Researcher: The target is an anti-sigma factor antagonist, with the sequence: MELRTDNRDGYAVIALGGRLTATGAPLLRNAVGDLVTAGESHIVIDMTELQFVDSSGLGALVGGLKSARVAGGDLRIAAVPDAVRTVLHLTNLDRVLRDYPTPESAFDGD

The starting minibinder is: SPGLSDEEIIARVERREGPEQAEAYRAVAERPGLGSPEALERLRREFAEDFPEVEEGYLSLPRAFAEMERLRQ

Modelled complex:
């Protein structure tokens, strides 16, 4: 799994590529934790290049969401592929993870 | 033991529980390696505890996964 972080004006982008599974889930948890510790609690996950998510990956997304909200912000998702969107729908996570067409649009209304 | 095909399992679910539930089983069949039934159920319960808005609604992936594995045997 590929993971890149980019700080923007008032929010951060975590770009994921490949497969978010047991190997990558700790990387995502750590990346969110580092951002929150550094004072950035408004985070969007860019899923443009994400191909697959399993239960470990879902756990990392929810854990990241909780961390961001406890810090007074939010964790949102962007550019979600259809295969990943279906998994989020089947697990009801689409009710708590706000979904946007692009990372740049994720916090525009805030 | 009788190994049902995914199509036979999905057809059985559709007759018993309707087309919406059968779509969940079809989604599981198309996504091997998503996780174990126990892991998915633990995540569902954890999500519901922290985010109660996910408690309502449709039967989730863990049940579909567990039943597919059992009936494939």
């Amino acid at each position: 799994m590929e993971l890149r972080t980019d700080n923007r004006d008032g929010y951060a982008v975590i770009a994921l590529g490949g497969r978010l599974t047991a190997t990558g889930a700790p990387l995502l948890r750590n990346a969110v934790g580092d951002l929150v510790t550094a004072g950035e609690s408004h985070i969007v996950i860019d899923m443009t290049e994400l191909q697959f998510v399993d239960s470990s990956g879902l756990g990392a997304l929810v854990g990241g969401l909780k961390s961001a909200r406890v810090a007074g912000g939010d964790l949102r998702i962007a550019a979600v592929p259809d295969a990943v969107r279906t998994v989020l729908h089947l697990t009801n996570l689409d009710r708590v993870l706000r979904d946007y067409p692009t990372p740049e649009s994720a916090f525009d209304g805030d | 033991s009788p190994g049902l095909s995914d199509e036979e399992i999905i057809a059985r679910v559709e007759r018993r529980e309707g087309p919406e539930q059968a779509e969940a089983y079809r989604a599981v069949a198309e996504r091997p390696g998503l996780g174990s039934p126990e892991a998915l159920e633990r995540l569902r319960r954890e999500f519901a505890e922290d985010f109660p808005e996910v408690e309502e609604g449709y039967l989730s992936l863990p049940r579909a996964f567990a039943e597919m594995e059992r009936l494939r045997q």

Modeller: All structures and outcomes here are computed predictions, untested by experiment.

Researcher: What happens with binder Ala24 to Leu and Val54 to Asn?

Modeller: Ala24, in helix 2, has no steady target contact. Val54, in helix 4, rests on target Val96 and makes a backbone hydrogen bond with target Asn92. The design ranks lower than the starting sequence, our reference, and has no reliable bound position. Polar Asn probably suits Val96 poorly, though either mutation could be responsible.

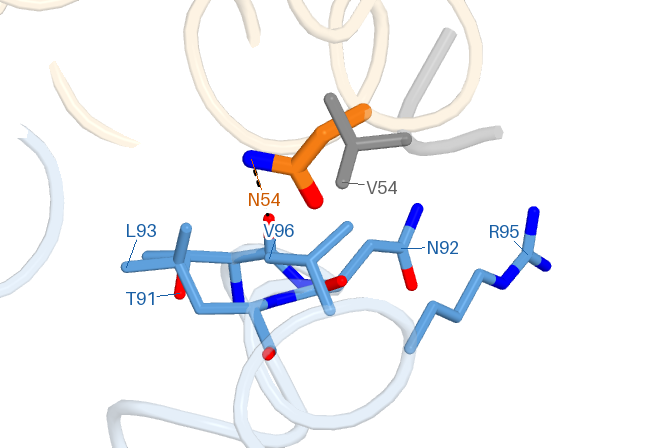
Binder Val54 to Asn, with the old side chain gray, the new one orange, and target residues including Asn92 and Val96 blue. These views use one predicted model apiece and draw its polar contacts as dashes; the text follows the consensus of the predictions, so the two can differ.

Researcher: And binder Glu53 to Arg?

Modeller: Glu53, in helix 4, lies against target Val96. The mutation is predicted to destabilize the complex, leaving the binder's placement uncertain. Reversing the charge may be unwelcome near the target's positive Arg95.

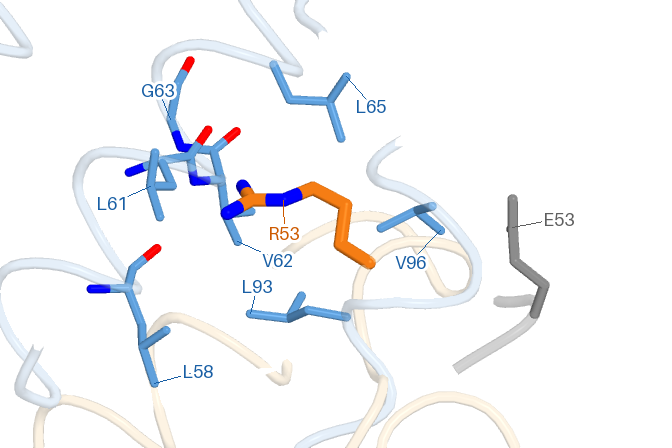
Binder Glu53 to Arg, with target residues including Leu93 and Val96.

Researcher: What about binder Leu34 to Phe with Phe51 to His?

Modeller: Both sit in loops. Leu34 touches target Asp54, and its backbone hydrogen-bonds to that of target Ser55. Phe51 nestles among target Val62, Leu65, Lys66, Arg69 and Val96. The calculation disfavors this pair and finds no dependable pose. The smaller, more polar His plausibly covers that largely hydrophobic patch less well, but its effect is not isolated.

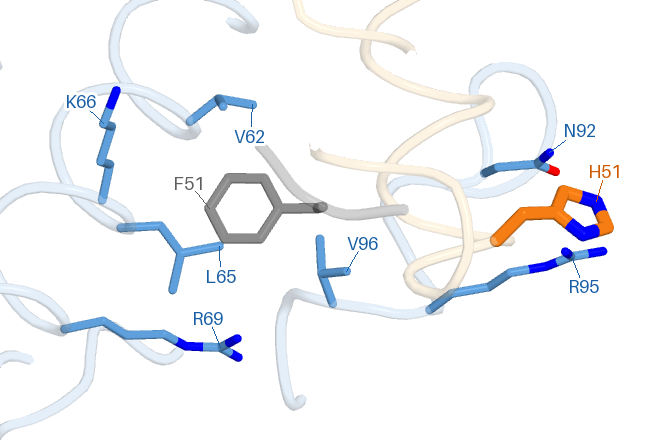
Binder Phe51 to His, with target residues including Val62, Leu65, Lys66 and Val96.

Researcher: How do binder Gly57 to Trp and Tyr58 to Leu fare?

Modeller: In helix 4, Gly57 has no consistent contact and Tyr58 only grazes target Asn92. The modelled interface deteriorates, and no new contacts can be trusted. Trp may need more room than the glycine site offers, or the ring at 58 may be missed.

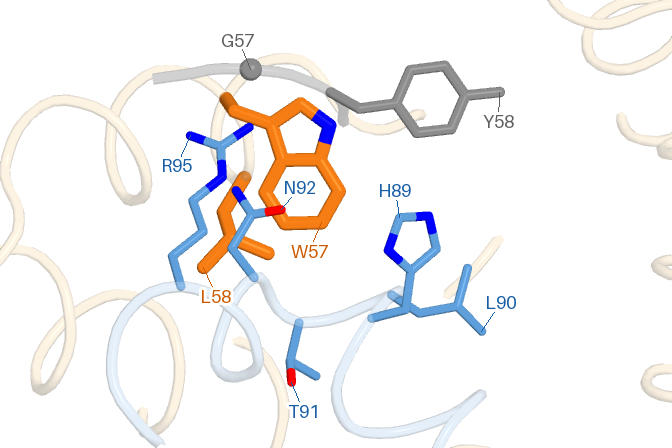
Binder Gly57 to Trp and Tyr58 to Leu, with target residues including Leu90, Thr91 and Asn92.

Researcher: Suppose binder Val54 to Asn comes with Gly57 to Ala.

Modeller: This again replaces the valine beside target Val96, while adding only a methyl group at 57, which has no steady partner. The design ranks lower, without a clear docking position. Both designs containing Asn54 lose ground, which suggests a need for a nonpolar side chain there, although neither tests it alone.

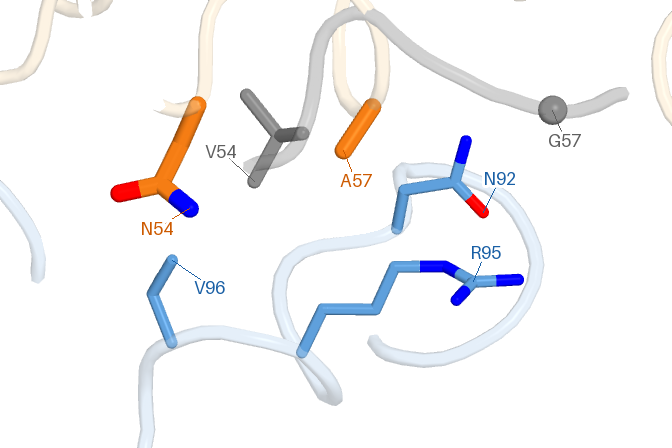
Binder Val54 to Asn and Gly57 to Ala, with target Asn92, Arg95 and Val96.

Researcher: What does binder Pro32 to Tyr do?

Modeller: Pro32 is a loop residue with no lasting target contact. The mutation is disfavored, and the bound arrangement is uncertain. Contacts do not explain this; proline may stiffen the loop that presents binder Leu34.

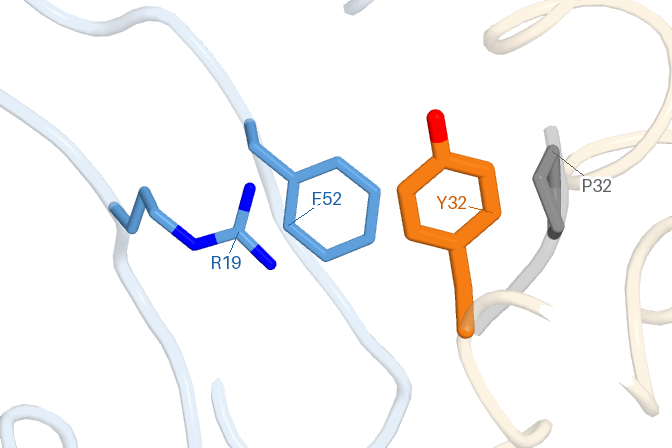
Binder Pro32 to Tyr, with target Arg19 and Phe52.

Researcher: And binder Phe51 to Ser with Glu56 to Val?

Modeller: Phe51 covers the patch around target Val62, and Glu56, in helix 4, has a backbone hydrogen bond with target Asn92. Together the mutations are predicted to destabilize the complex, and no convincing pose emerges. Ser would probably leave the patch exposed, while Val, a poorer helix former, could disturb helix 4.

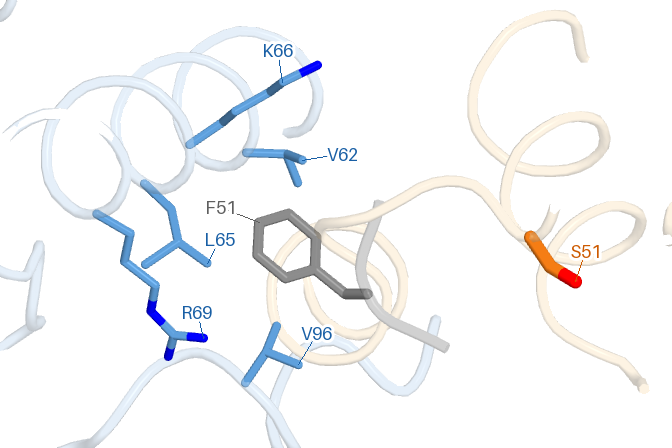
Binder Phe51 to Ser, with target Val62, Leu65, Lys66, Arg69 and Val96.

Researcher: What about binder Asp50 to Gln?

Modeller: Asp50, in helix 3, lies against target Lys66 and forms a salt bridge with it. This design ranks lower and cannot be placed reliably. Neutral Gln cannot keep the charge pairing, a likely cost. Still, such varied mutations all unsettle the pose that the starting interface may simply be fragile.

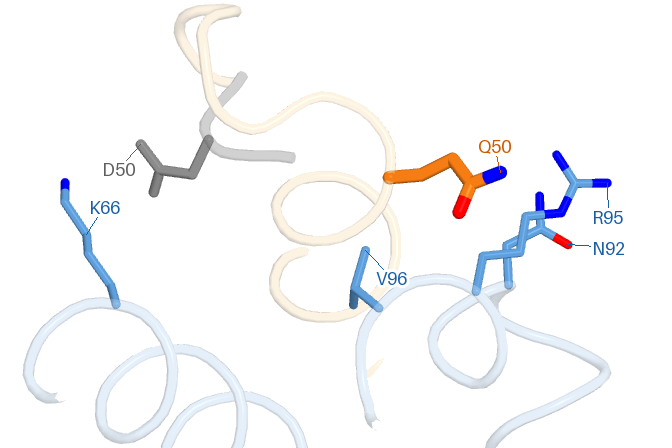
Binder Asp50 to Gln, with target residues including Lys66.

Researcher: How about binder Leu40 to Phe and Tyr58 to Phe?

Modeller: Leu40, in helix 3, just brushes target Ser55, as Tyr58 does target Asn92. The modelled interface improves, and both mutations enter the reference. Phe40 still only brushes Ser55, and Phe58 has no steady contact. Elsewhere, binder Ala39 meets target Ser56, and binder Arg42 meets target Arg29 despite their like charges. Helix 3 may settle differently, but neither mutation can be credited alone.

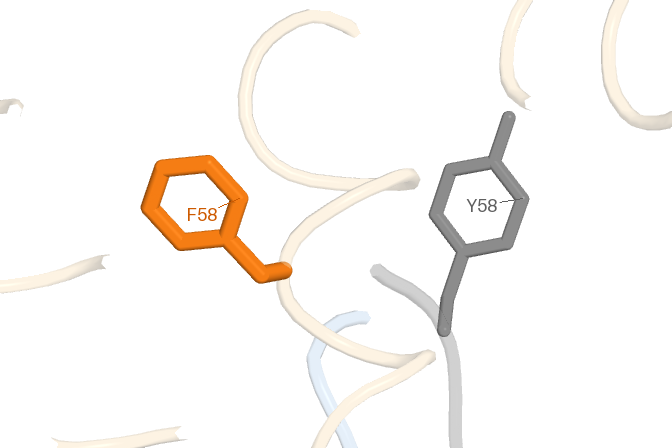
Binder Tyr58 to Phe, with no target residue close enough to be drawn.

Researcher: From that reference, what follows from binder Leu43 to Tyr and Glu69 to Met?

Modeller: Leu43, in helix 3, presses against target Ser55 and Leu58, while Glu69, in helix 4, skims target Phe52. The design ranks far lower, with no trustworthy pose. Tyr may be too bulky and polar for the leucine's place, though Met69 could contribute.

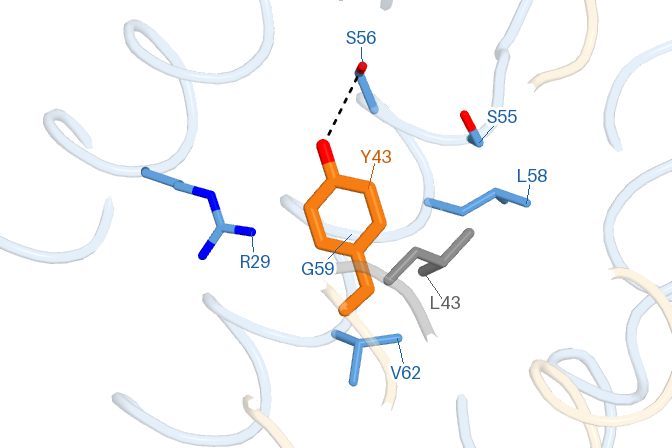
Binder Leu43 to Tyr, with target residues including Ser55 and Leu58.

Researcher: And binder Met68 to Trp with Glu69 to Tyr?

Modeller: Met68, in helix 4, contacts target Phe52, Val53, Ala83 and Val87, with Glu69 at the edge of Phe52. The calculation strongly disfavors the pair and leaves the docking unresolved. Flexible Met can adapt to a hydrophobic hollow where rigid Trp might not fit. Losing Glu69, as in the previous design, may also matter.

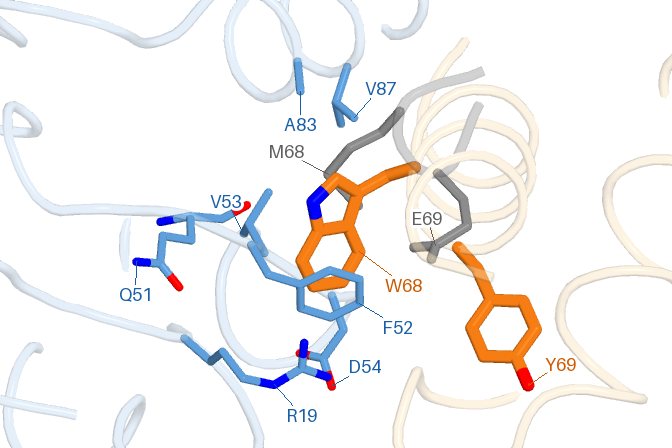
Binder Met68 to Trp and Glu69 to Tyr, with target residues including Phe52, Val53, Ala83 and Val87.

Researcher: What does binder Glu56 to Ile do?

Modeller: In this reference, Glu56 makes only glancing contact with target Asn92. The modelled interface deteriorates sharply, and the binder has no dependable position. So light a contact hardly explains that. Ile, like the earlier Val, branches close to the backbone and removes a charge, either of which might unsettle helix 4.

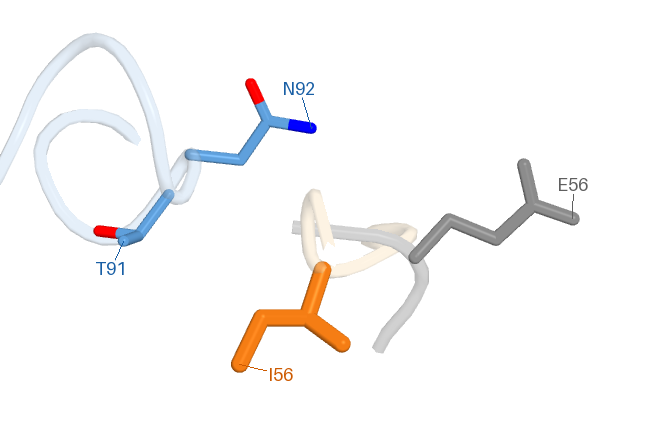
Binder Glu56 to Ile, with target Thr91 and Asn92.

Researcher: What about binder Ala24 to Phe?

Modeller: Ala24, in helix 2, still has no steady partner. The mutation is predicted to stabilize the complex greatly and joins the reference. Phe24 reaches target Leu90, and the pose shifts. Binder Ala27 also meets Leu90, binder Arg31 meets target Thr86, and binder Leu34 meets target Phe52. Binder Ala39 and Arg42 lose their contacts, including the like-charge approach to target Arg29.

The ring probably gives helix 2 a hydrophobic anchor that Ala is too short to provide. The earlier Leu24 comes with Asn54 in a different background, so it does not show that only a ring will do.

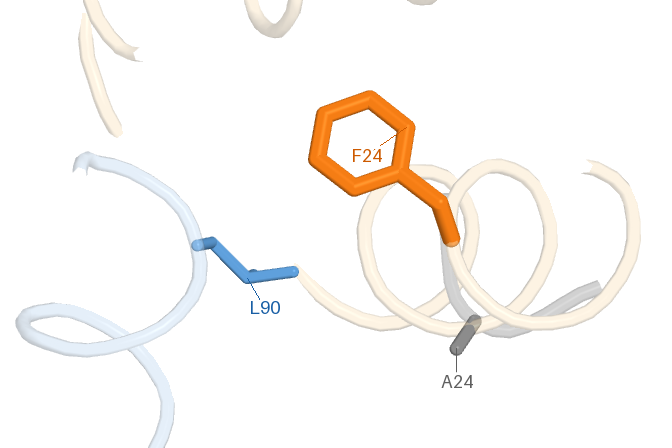
Binder Ala24 to Phe, with target Leu90.

Researcher: And binder Gly57 to Leu?

Modeller: Gly57 now lightly touches target Leu90, Thr91 and Asn92. The design ranks far lower. Leu57 rests on Asn92, but binder Glu53 loses its backbone hydrogen bond with that residue and its contact with target Arg95, and binder Leu34 leaves target Phe52. The added side chain seems to wedge the surfaces apart.

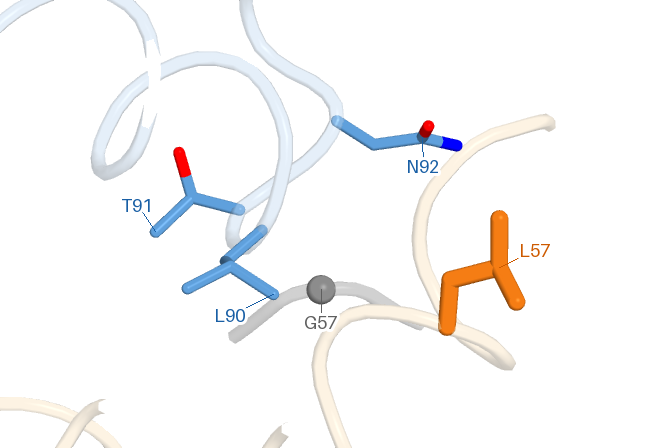
Binder Gly57 to Leu, with target Leu90, Thr91 and Asn92.

Researcher: How do binder Phe51 to Gln and Gly57 to Arg fare?

Modeller: Phe51 sits against target Val62, Leu65, Lys66 and Val96, and Gly57 lies beside target Leu90 through Asn92. This combination is heavily disfavored, with no credible bound arrangement. The effects cannot be separated, but every design replacing either residue fares worse, consistent with needing a hydrophobic ring at 51 and minimal bulk at 57.

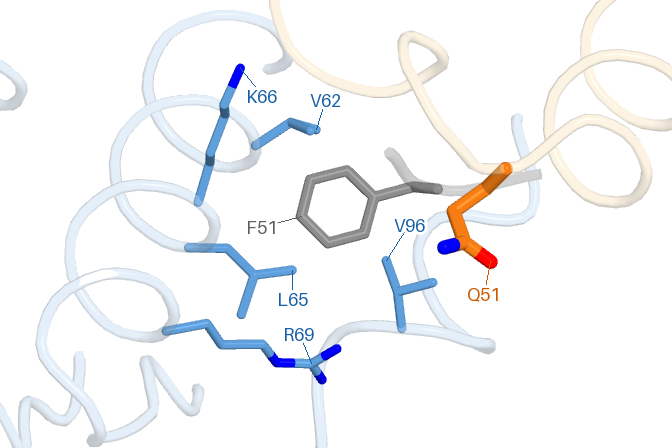
Binder Phe51 to Gln, with target Val62, Leu65, Lys66, Arg69 and Val96.

Researcher: What happens with binder Pro62 to Ile?

Modeller: Pro62, in helix 4, has no steady target contact. The design ranks higher and becomes the reference. Ile62 has no steady contact either, but binder Leu61 now meets target Thr91, and binder Leu34 trades target Phe52 for Asp54. The benefit is probably indirect: proline lacks the backbone hydrogen needed for helical bonding, so replacing it may help the helix seat Leu61.

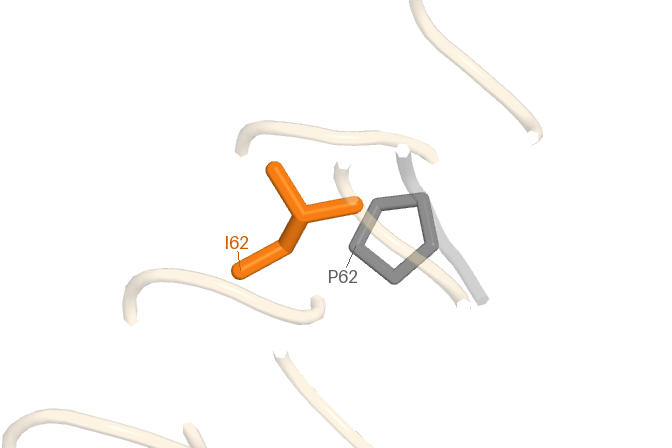
Binder Pro62 to Ile, with no target residue close enough to be drawn.

Researcher: Which design is best overall?

Modeller: The one carrying binder Ala24 to Phe, Leu40 to Phe, Tyr58 to Phe and Pro62 to Ile. It ranks far higher than the start, with a confidently predicted interface. Its sequence is: SPGLSDEEIIARVERREGPEQAEFYRAVAERPGLGSPEAFERLRREFAEDFPEVEEGFLSLIRAFAEMERLRQ

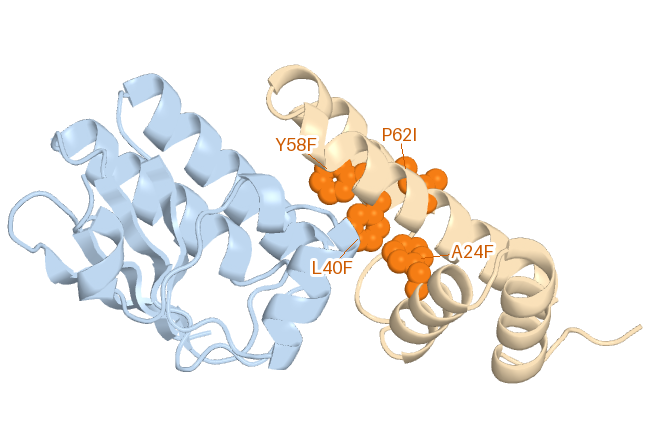
The whole final complex, with the target pale blue, the binder pale orange, and side chains that differ from the start as orange spheres.

Researcher: What does this target want from a binder?

Modeller: The predictions favor broad hydrophobic coverage. Binder Phe24, the clearest single gain, joins Ala27 on target Leu90. Binder Phe47 covers target Gly59, Val62 and Gly63, binder Phe51 covers target Val62, Leu65, Lys66 and Val96, and binder Val54 meets target Leu93 and Val96. In the final pose, binder Phe40 reaches target Ser55 and Leu58, with binder Leu43 also on Ser55, while binder Phe58 and Leu61 share target Thr91.

They also favor keeping the polar links: binder Asp50's salt bridge to target Lys66, and the backbone hydrogen bonds joining binder Leu34 to target Ser55 and binder Glu53 to target Asn92. Within the binder's helix 4, they prefer Gly at 57 and Ile over Pro at 62.

On the binder, single mutations argue against bulk at 57, a positive charge at 53, a neutral residue at 50, Ile at 56 and Tyr at 32. Paired mutations argue more tentatively against polar side chains at 51 and 54, and large rings at 43 and 68.